Mutational analysis of a minibinder against a YlxR domain-containing protein

The site on this YlxR domain-containing protein from Bacillota poses a mixed chemical problem. Lysines and arginines lie among methionines, prolines and exposed backbone, so a binder must accommodate positive charge, nonpolar surface and hydrogen-bonding groups close together. All structures and effects on binding described here are computed, not measured, and may be mistaken.

Target sequence: MPVKPKKIPMRMCLGCGEMKPKKELVRVVRSKEGEINLDLTGKKAGRGAYICADAECLKKARKGRKLEKSFACRIDDEIYDSMEKELSGNEQ

Starting binder, 66 residues: MSEYEIYNLGEMAYESVREAILVGGPVETDAQFRFAMKKLKEMSPEQRKLFFLYVLMFYLEDLKNQ

Backbone model:
Amino acid sequence: MPVKPKKIPMRMCLGCGEMKPKKELVRVVRSKEGEINLDLTGKKAGRGAYICADAECLKKARKGRKLEKSFACRIDDEIYDSMEKELSGNEQ
Amino acid sequence: MSEYEIYNLGEMAYESVREAILVGGPVETDAQFRFAMKKLKEMSPEQRKLFFLYVLMFYLEDLKNQ
Repeated sequence: MPVKPKKIPMRMCLGCGEMKPKKELVRVVRSKEGEINLDLTGKKAGRGAYICADAECLKKARKGRKLEKSFACRIDDEIYDSMEKELSGNEQ
Repeated sequence: MSEYEIYNLGEMAYESVREAILVGGPVETDAQFRFAMKKLKEMSPEQRKLFFLYVLMFYLEDLKNQ
């Protein structure tokens, strides 16, 4: 079978609502066990949600409860705080 | 709506369903899936056929990798 040219996968950022190349976004993963973590490598198993690599977009998604609605679960403030801190560290 | 956009929406929808099956949660809450379904309602009948053909293509590609 011939190898097709790869298209760049696109996802919607839950913060700003824009479609962007997946590689420009950070994946937030909800595992089968219910744990919620940033997935910087894309290797973690679970349901993904996507945010710009920008703490501001995570704050927007947090305010709108976008991750909770997508994952169909509650997300504690500590989890949000940890993710926001991790993204802020990455930006610098 | 361009064929490239329909292709990307198909890939988004397929991956959302695949991940939901893996973890056993409801796909209908997924933001990416919901966005794709909203766009599906905006498509012409011909565009919808193309969308589902792309979804099938992604599924068949996954079967080859097993």

Each round mutates the parent sequence, meaning the best design up to that point.

1. With N8E and E19D, both in binder helix 1, predicted affinity falls. Binder E8 keeps its contact with target M10 and adds a salt bridge to target K7. Binder D19 still pairs with target R27 but loses the glutamate's packing against target R47 and its hydrogen bond to the backbone of target G48. The shorter reach of aspartate may outweigh the new charge pair, and neither mutation is kept.

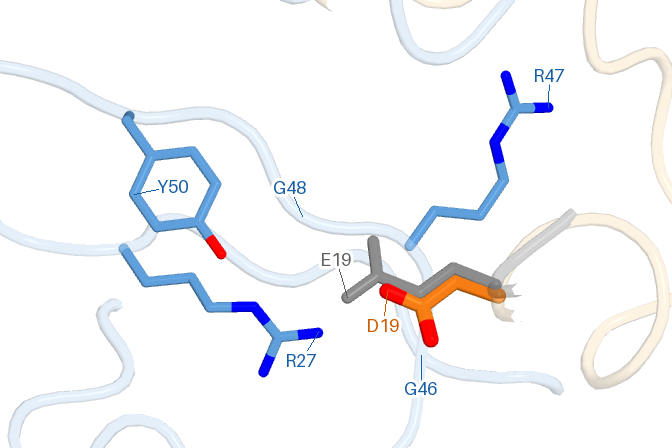
E19D beside target R27, R47 and G48, with the old side chain in gray, the new one in orange and target residues in blue. Dashes in these pictures mark polar contacts in a single prediction; the discussion ignores those that don't recur across predictions.

2. L22V and A31L leave predicted affinity about the same. Binder position 22 only grazes target K32 with either side chain. In helix 2, binder L31 retains alanine's contacts with target L14 and S70 and spreads onto target K66 and K69. Losses elsewhere, including the hydrogen bond from binder Q32 to the target M12 backbone, may offset this. The parent sequence stands.

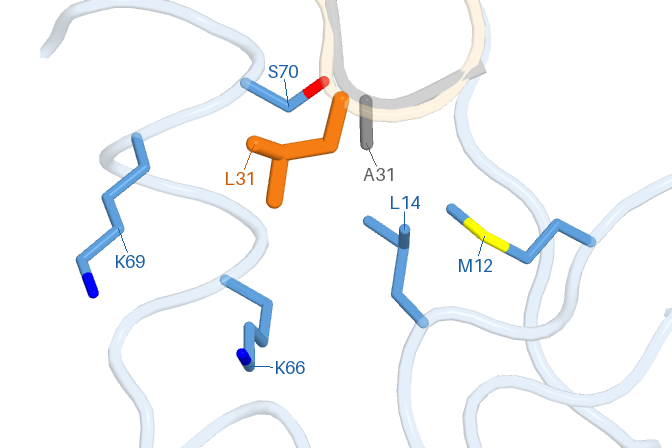
A31L with target L14, K66, K69 and S70.

3. Predicted affinity holds steady under N8T and D30S, which are not retained. Threonine lies against target M10 as asparagine does. Serine in the binder loop gives up the salt bridge to target R47, suggesting that this charge pair is dispensable.

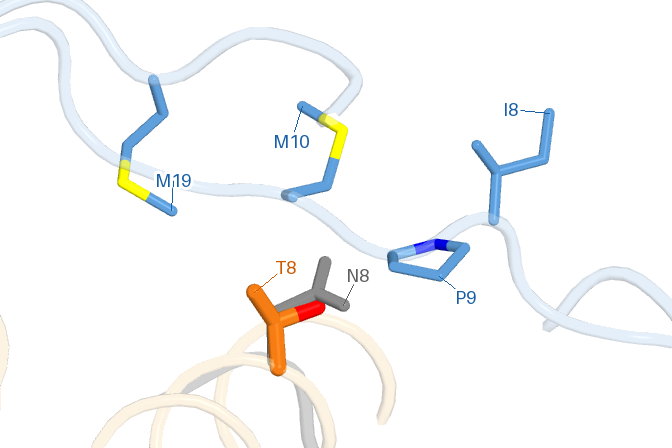
N8T near target I8, P9, M10 and M19.

4. E11S and L53E increase predicted affinity. In helix 1, binder position 11 exchanges a salt bridge with target R11 for hydrogen bonds to it through both side chain and backbone, perhaps because the small serine permits a closer fit. In helix 3, binder E53 rests against target P2, where leucine has no stable contact. Binder N8 also gains a hydrogen bond to the target M10 backbone. The mutations cannot be credited separately, and both enter the parent sequence.

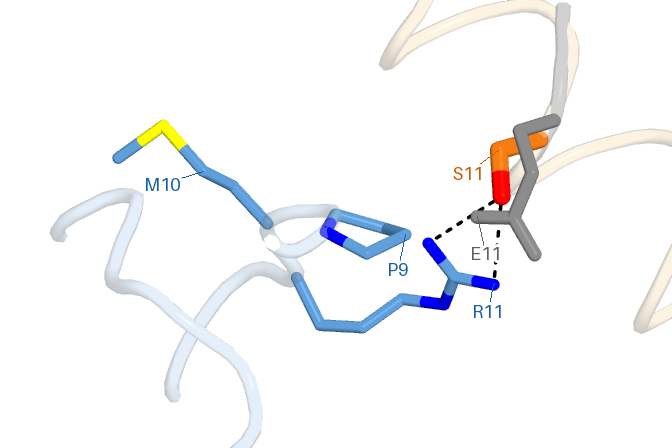
E11S with target P9, M10 and R11.

5. After Q32V and E53M, predicted affinity falls sharply. Binder Q32 in helix 2 lies against target R11 and M12 and hydrogen-bonds to the latter's backbone. Valine, shorter and without an amide, makes no lasting contact, and binder M53 loses touch with target P2. Either loss could contribute, and the pair is discarded.

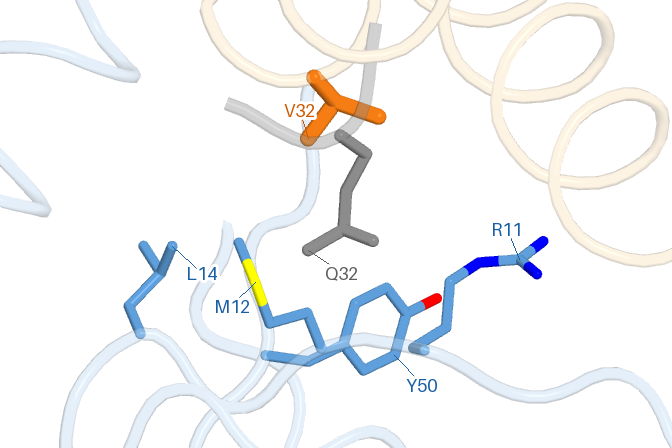
Q32V with target R11, M12, L14 and Y50.

6. G24I and D30E bring a large decrease in predicted affinity and are dropped. In the parent sequence, the loop backbone at G24 hydrogen-bonds to target R47, while binder D30 only skims the surface. The mutant cannot be placed reliably on the target, so its contacts offer no explanation. Possibly the loop needs a conformation that glycine allows and a branched residue resists.

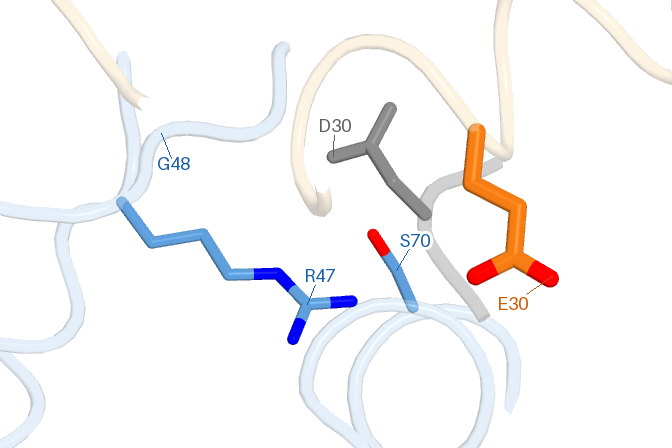
D30E near target R47, G48 and S70.

7. Combining Q32V with M57E makes predicted affinity fall steeply. Valine again forfeits the glutamine's contacts, glutamate in helix 3 loses the methionine's packing against target M1 and K4, and the binder shifts position. Large losses in both rounds containing Q32V implicate the glutamine, although it is not tested alone. The parent sequence is unchanged.

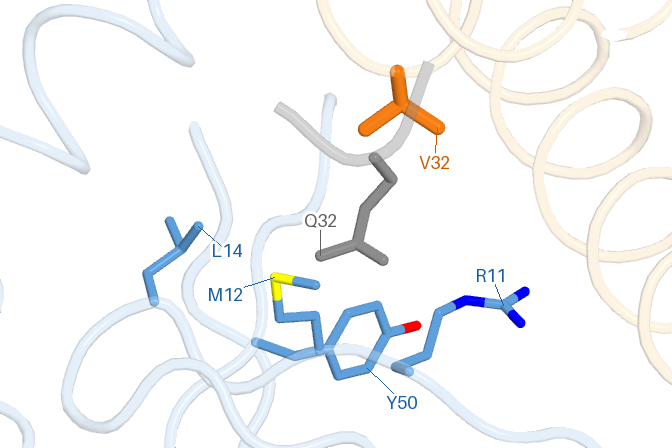
Q32V shown against target R11, M12, L14 and Y50.

8. E15Y and V27W produce little change in predicted affinity and are not kept. Binder E15 in helix 1 forms salt bridges with target R11 and K22 and a hydrogen bond with target Y50, whereas tyrosine only brushes target R11. Binder loop position 27 remains marginal to target R47. New loop contacts, including a salt bridge from binder D30 to that arginine, may compensate.

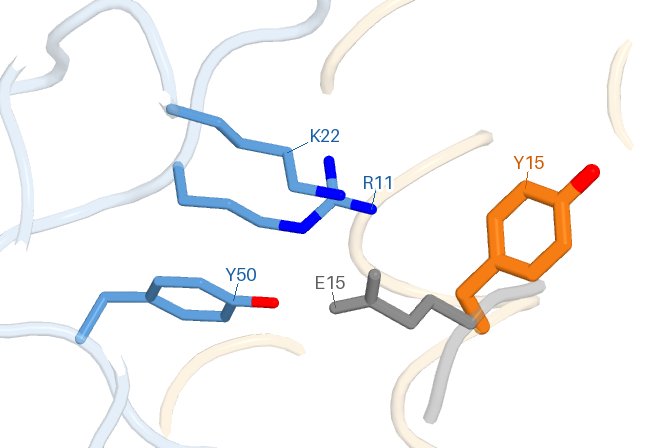
E15Y with target R11, K22 and Y50.

9. Predicted affinity decreases with E19Q and F35I. Neutral binder Q19 loses the salt bridge to target R27, and its hydrogen bond moves from the backbone of target G48 to that of G46. In helix 2, binder I35 contacts target M12 as phenylalanine does. The missing charge is thus a plausible cause, and both mutations are set aside.

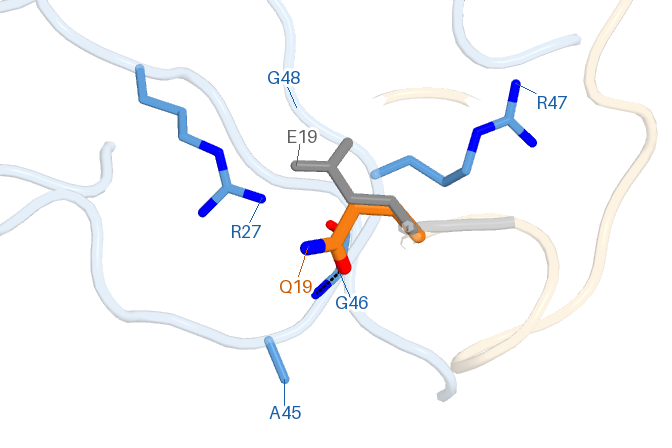
E19Q with target R27, G46, R47 and G48.

10. Pairing E19D with D30E lowers predicted affinity, so the parent sequence stays. Binder D19 preserves the salt bridge to target R27 but again misses the target G48 backbone. Binder E30 gains a salt bridge to target R47, while binder G24 loses its hydrogen bond there. Charge alone appears insufficient at position 19.

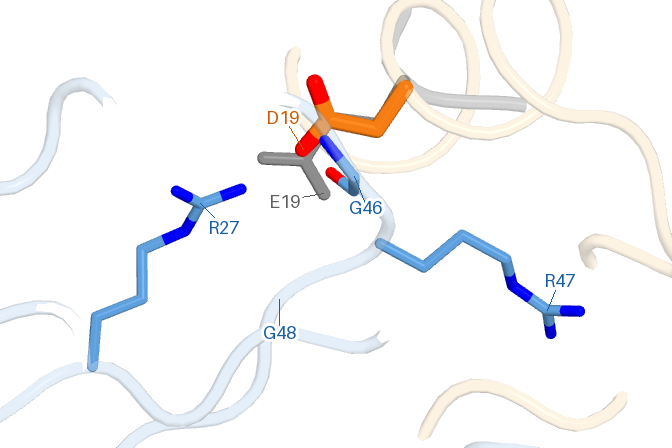
E19D near target R27, G46, R47 and G48.

11. Under E19Y and M57D, predicted affinity decreases greatly. Binder Y19 lies against target R27, A45 and G46, without the glutamate's salt bridge or its hydrogen bond to the target backbone. Binder D57 no longer engages target M1 or K4. Both positions may have lost the chemistry that suits them, and neither mutation is retained.

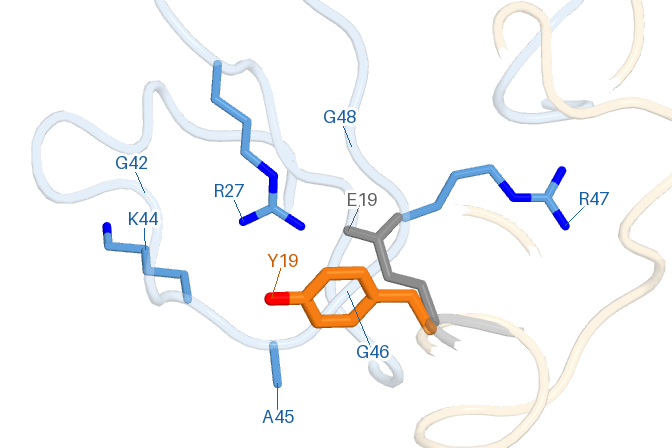
E19Y with target R27, A45, G46, R47 and G48.

12. F33Y and S44T have essentially no effect on predicted affinity. These binder positions, in helix 2 and a loop respectively, make no persistent target contact before or after mutation, which fits the neutral result. The parent sequence carries on unaltered.

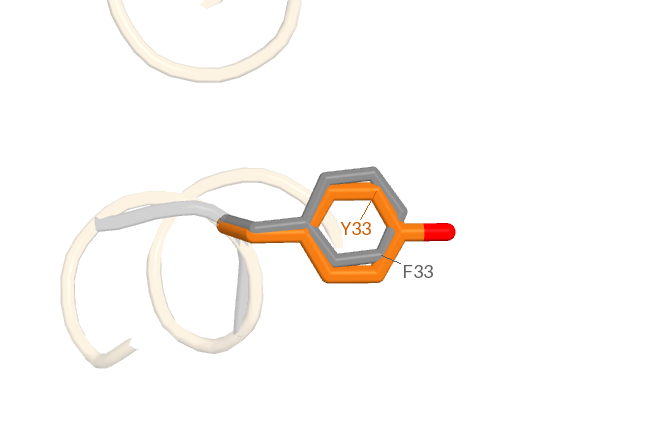
F33Y, with no target residue close enough to be drawn.

13. With N8Q and A31P, predicted affinity falls. Binder Q8 keeps the hydrogen bond to the target M10 backbone and adds one to that of target I8. Binder P31 packs more widely than alanine but, lacking an amide hydrogen, loses the backbone hydrogen bond to target S70. The bond from the binder S11 backbone to target R11 also disappears. These losses may outweigh the gains, and the pair is dropped.

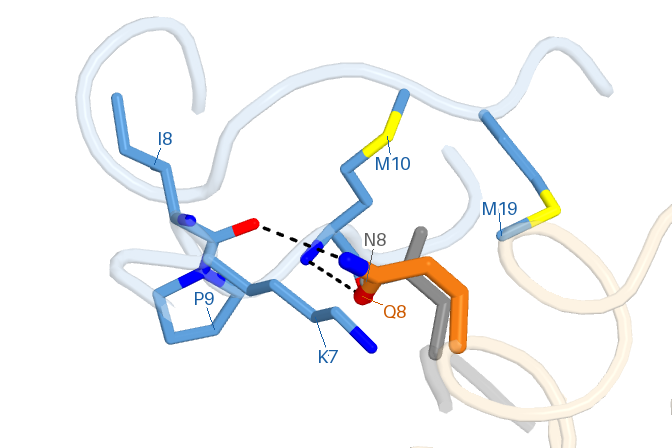
N8Q with target I8, P9, M10 and M19.

14. E15K and L60I decrease predicted affinity and are discarded. Binder K15 loses the salt bridges to target R11 and K22 and the hydrogen bond to target Y50, while binder I60 in helix 3 settles against target M1. Tyrosine sheds the same bonds in round 8 without a net penalty, so repulsion between lysine and the basic patch may be the difference.

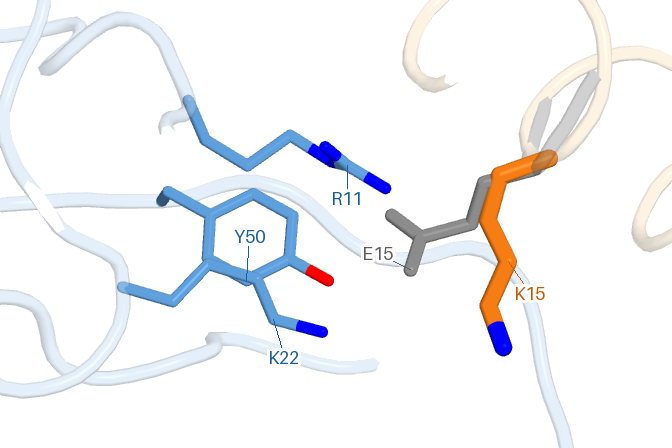
E15K beside target R11, K22 and Y50.

15. Predicted affinity rises with L9Y and I21A, both in helix 1. Binder Y9 makes glancing contact with target M19, where leucine has no stable contact, and position 21 stays off the interface. Elsewhere, binder Y54 gains packing against target P5. These small changes do not clearly explain the increase. Both mutations join the parent sequence.

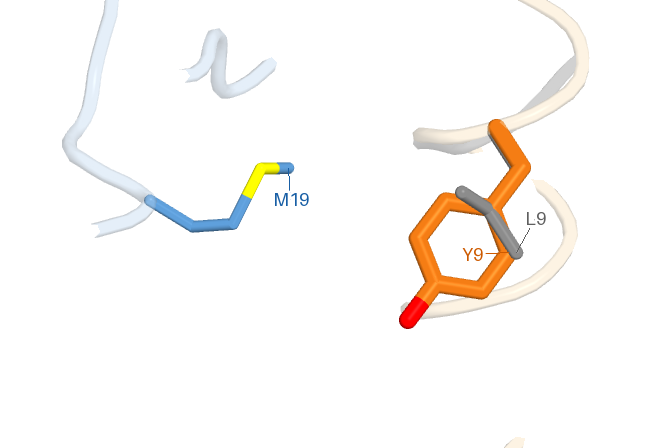
L9Y near target M19.

16. With N8T and L22E, predicted affinity increases, and both are kept. Binder T8 preserves asparagine's packing on target M10 and the hydrogen bond to its backbone, while position 22 has no stable contact in either form. Binder Y4, S11 and E19 gain packing against target I8, P9 and G46, respectively. Since N8T is part of a neutral pair in round 3, the gain may reflect the changed background or added negative charge near a basic target.

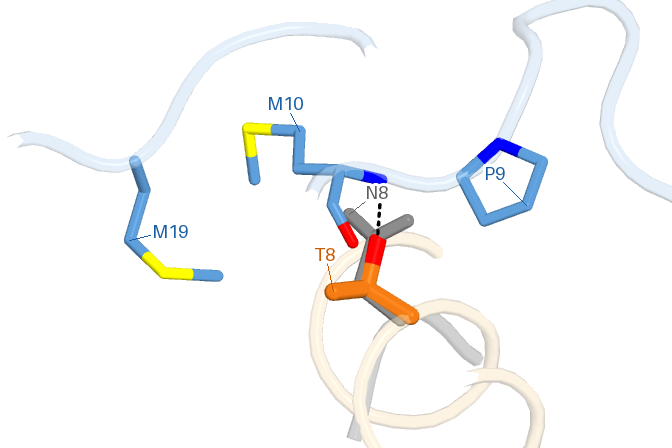
N8T with target P9, M10 and M19.

The best design overall comes from round 16 and carries N8T, L9Y, E11S, I21A, L22E and L53E. Its predicted affinity is far higher than that of the starting binder, and its interface is modelled with confidence.

Final sequence: MSEYEIYTYGSMAYESVREAAEVGGPVETDAQFRFAMKKLKEMSPEQRKLFFEYVLMFYLEDLKNQ

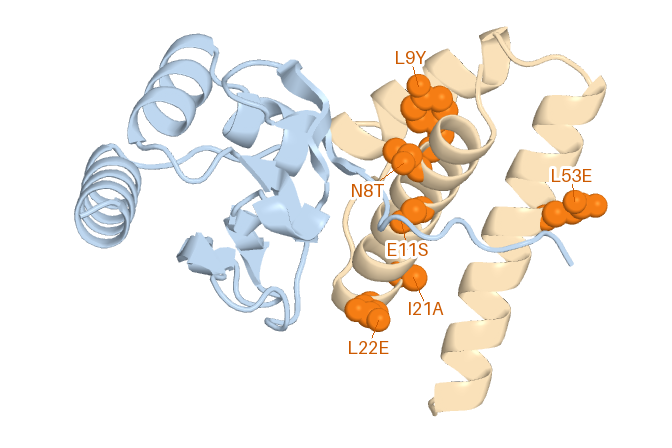
The whole final complex, with the target in pale blue, the binder in pale orange and side chains that differ from the start as orange spheres.

Although paired mutations leave individual contributions uncertain, the predictions favor a binder that combines charge pairing with backbone hydrogen bonds. In helix 1, they favor glutamate at position 19, long enough to reach both target R27 and the target G48 backbone, and small polar residues at 8 and 11 facing target M10 and R11. Glutamate at binder position 15 suits target R11 and K22, though it appears replaceable. In the loop and helix 2, the favored design keeps G24 against target R47, A31 bonded to target S70 and Q32 bonded to the target M12 backbone. Binder Y4, Y7, E53, Y54 and M57 pack along the target's N-terminal segment, where methionine at 57 appears preferable to an acid.

The predictions disfavor designs with a shorter, neutral or aromatic residue at binder position 19, valine at 32, lysine at 15, isoleucine at 24 or proline at 31. Extra packing or another salt bridge does not by itself ensure higher predicted affinity, particularly when a backbone hydrogen bond is lost in exchange.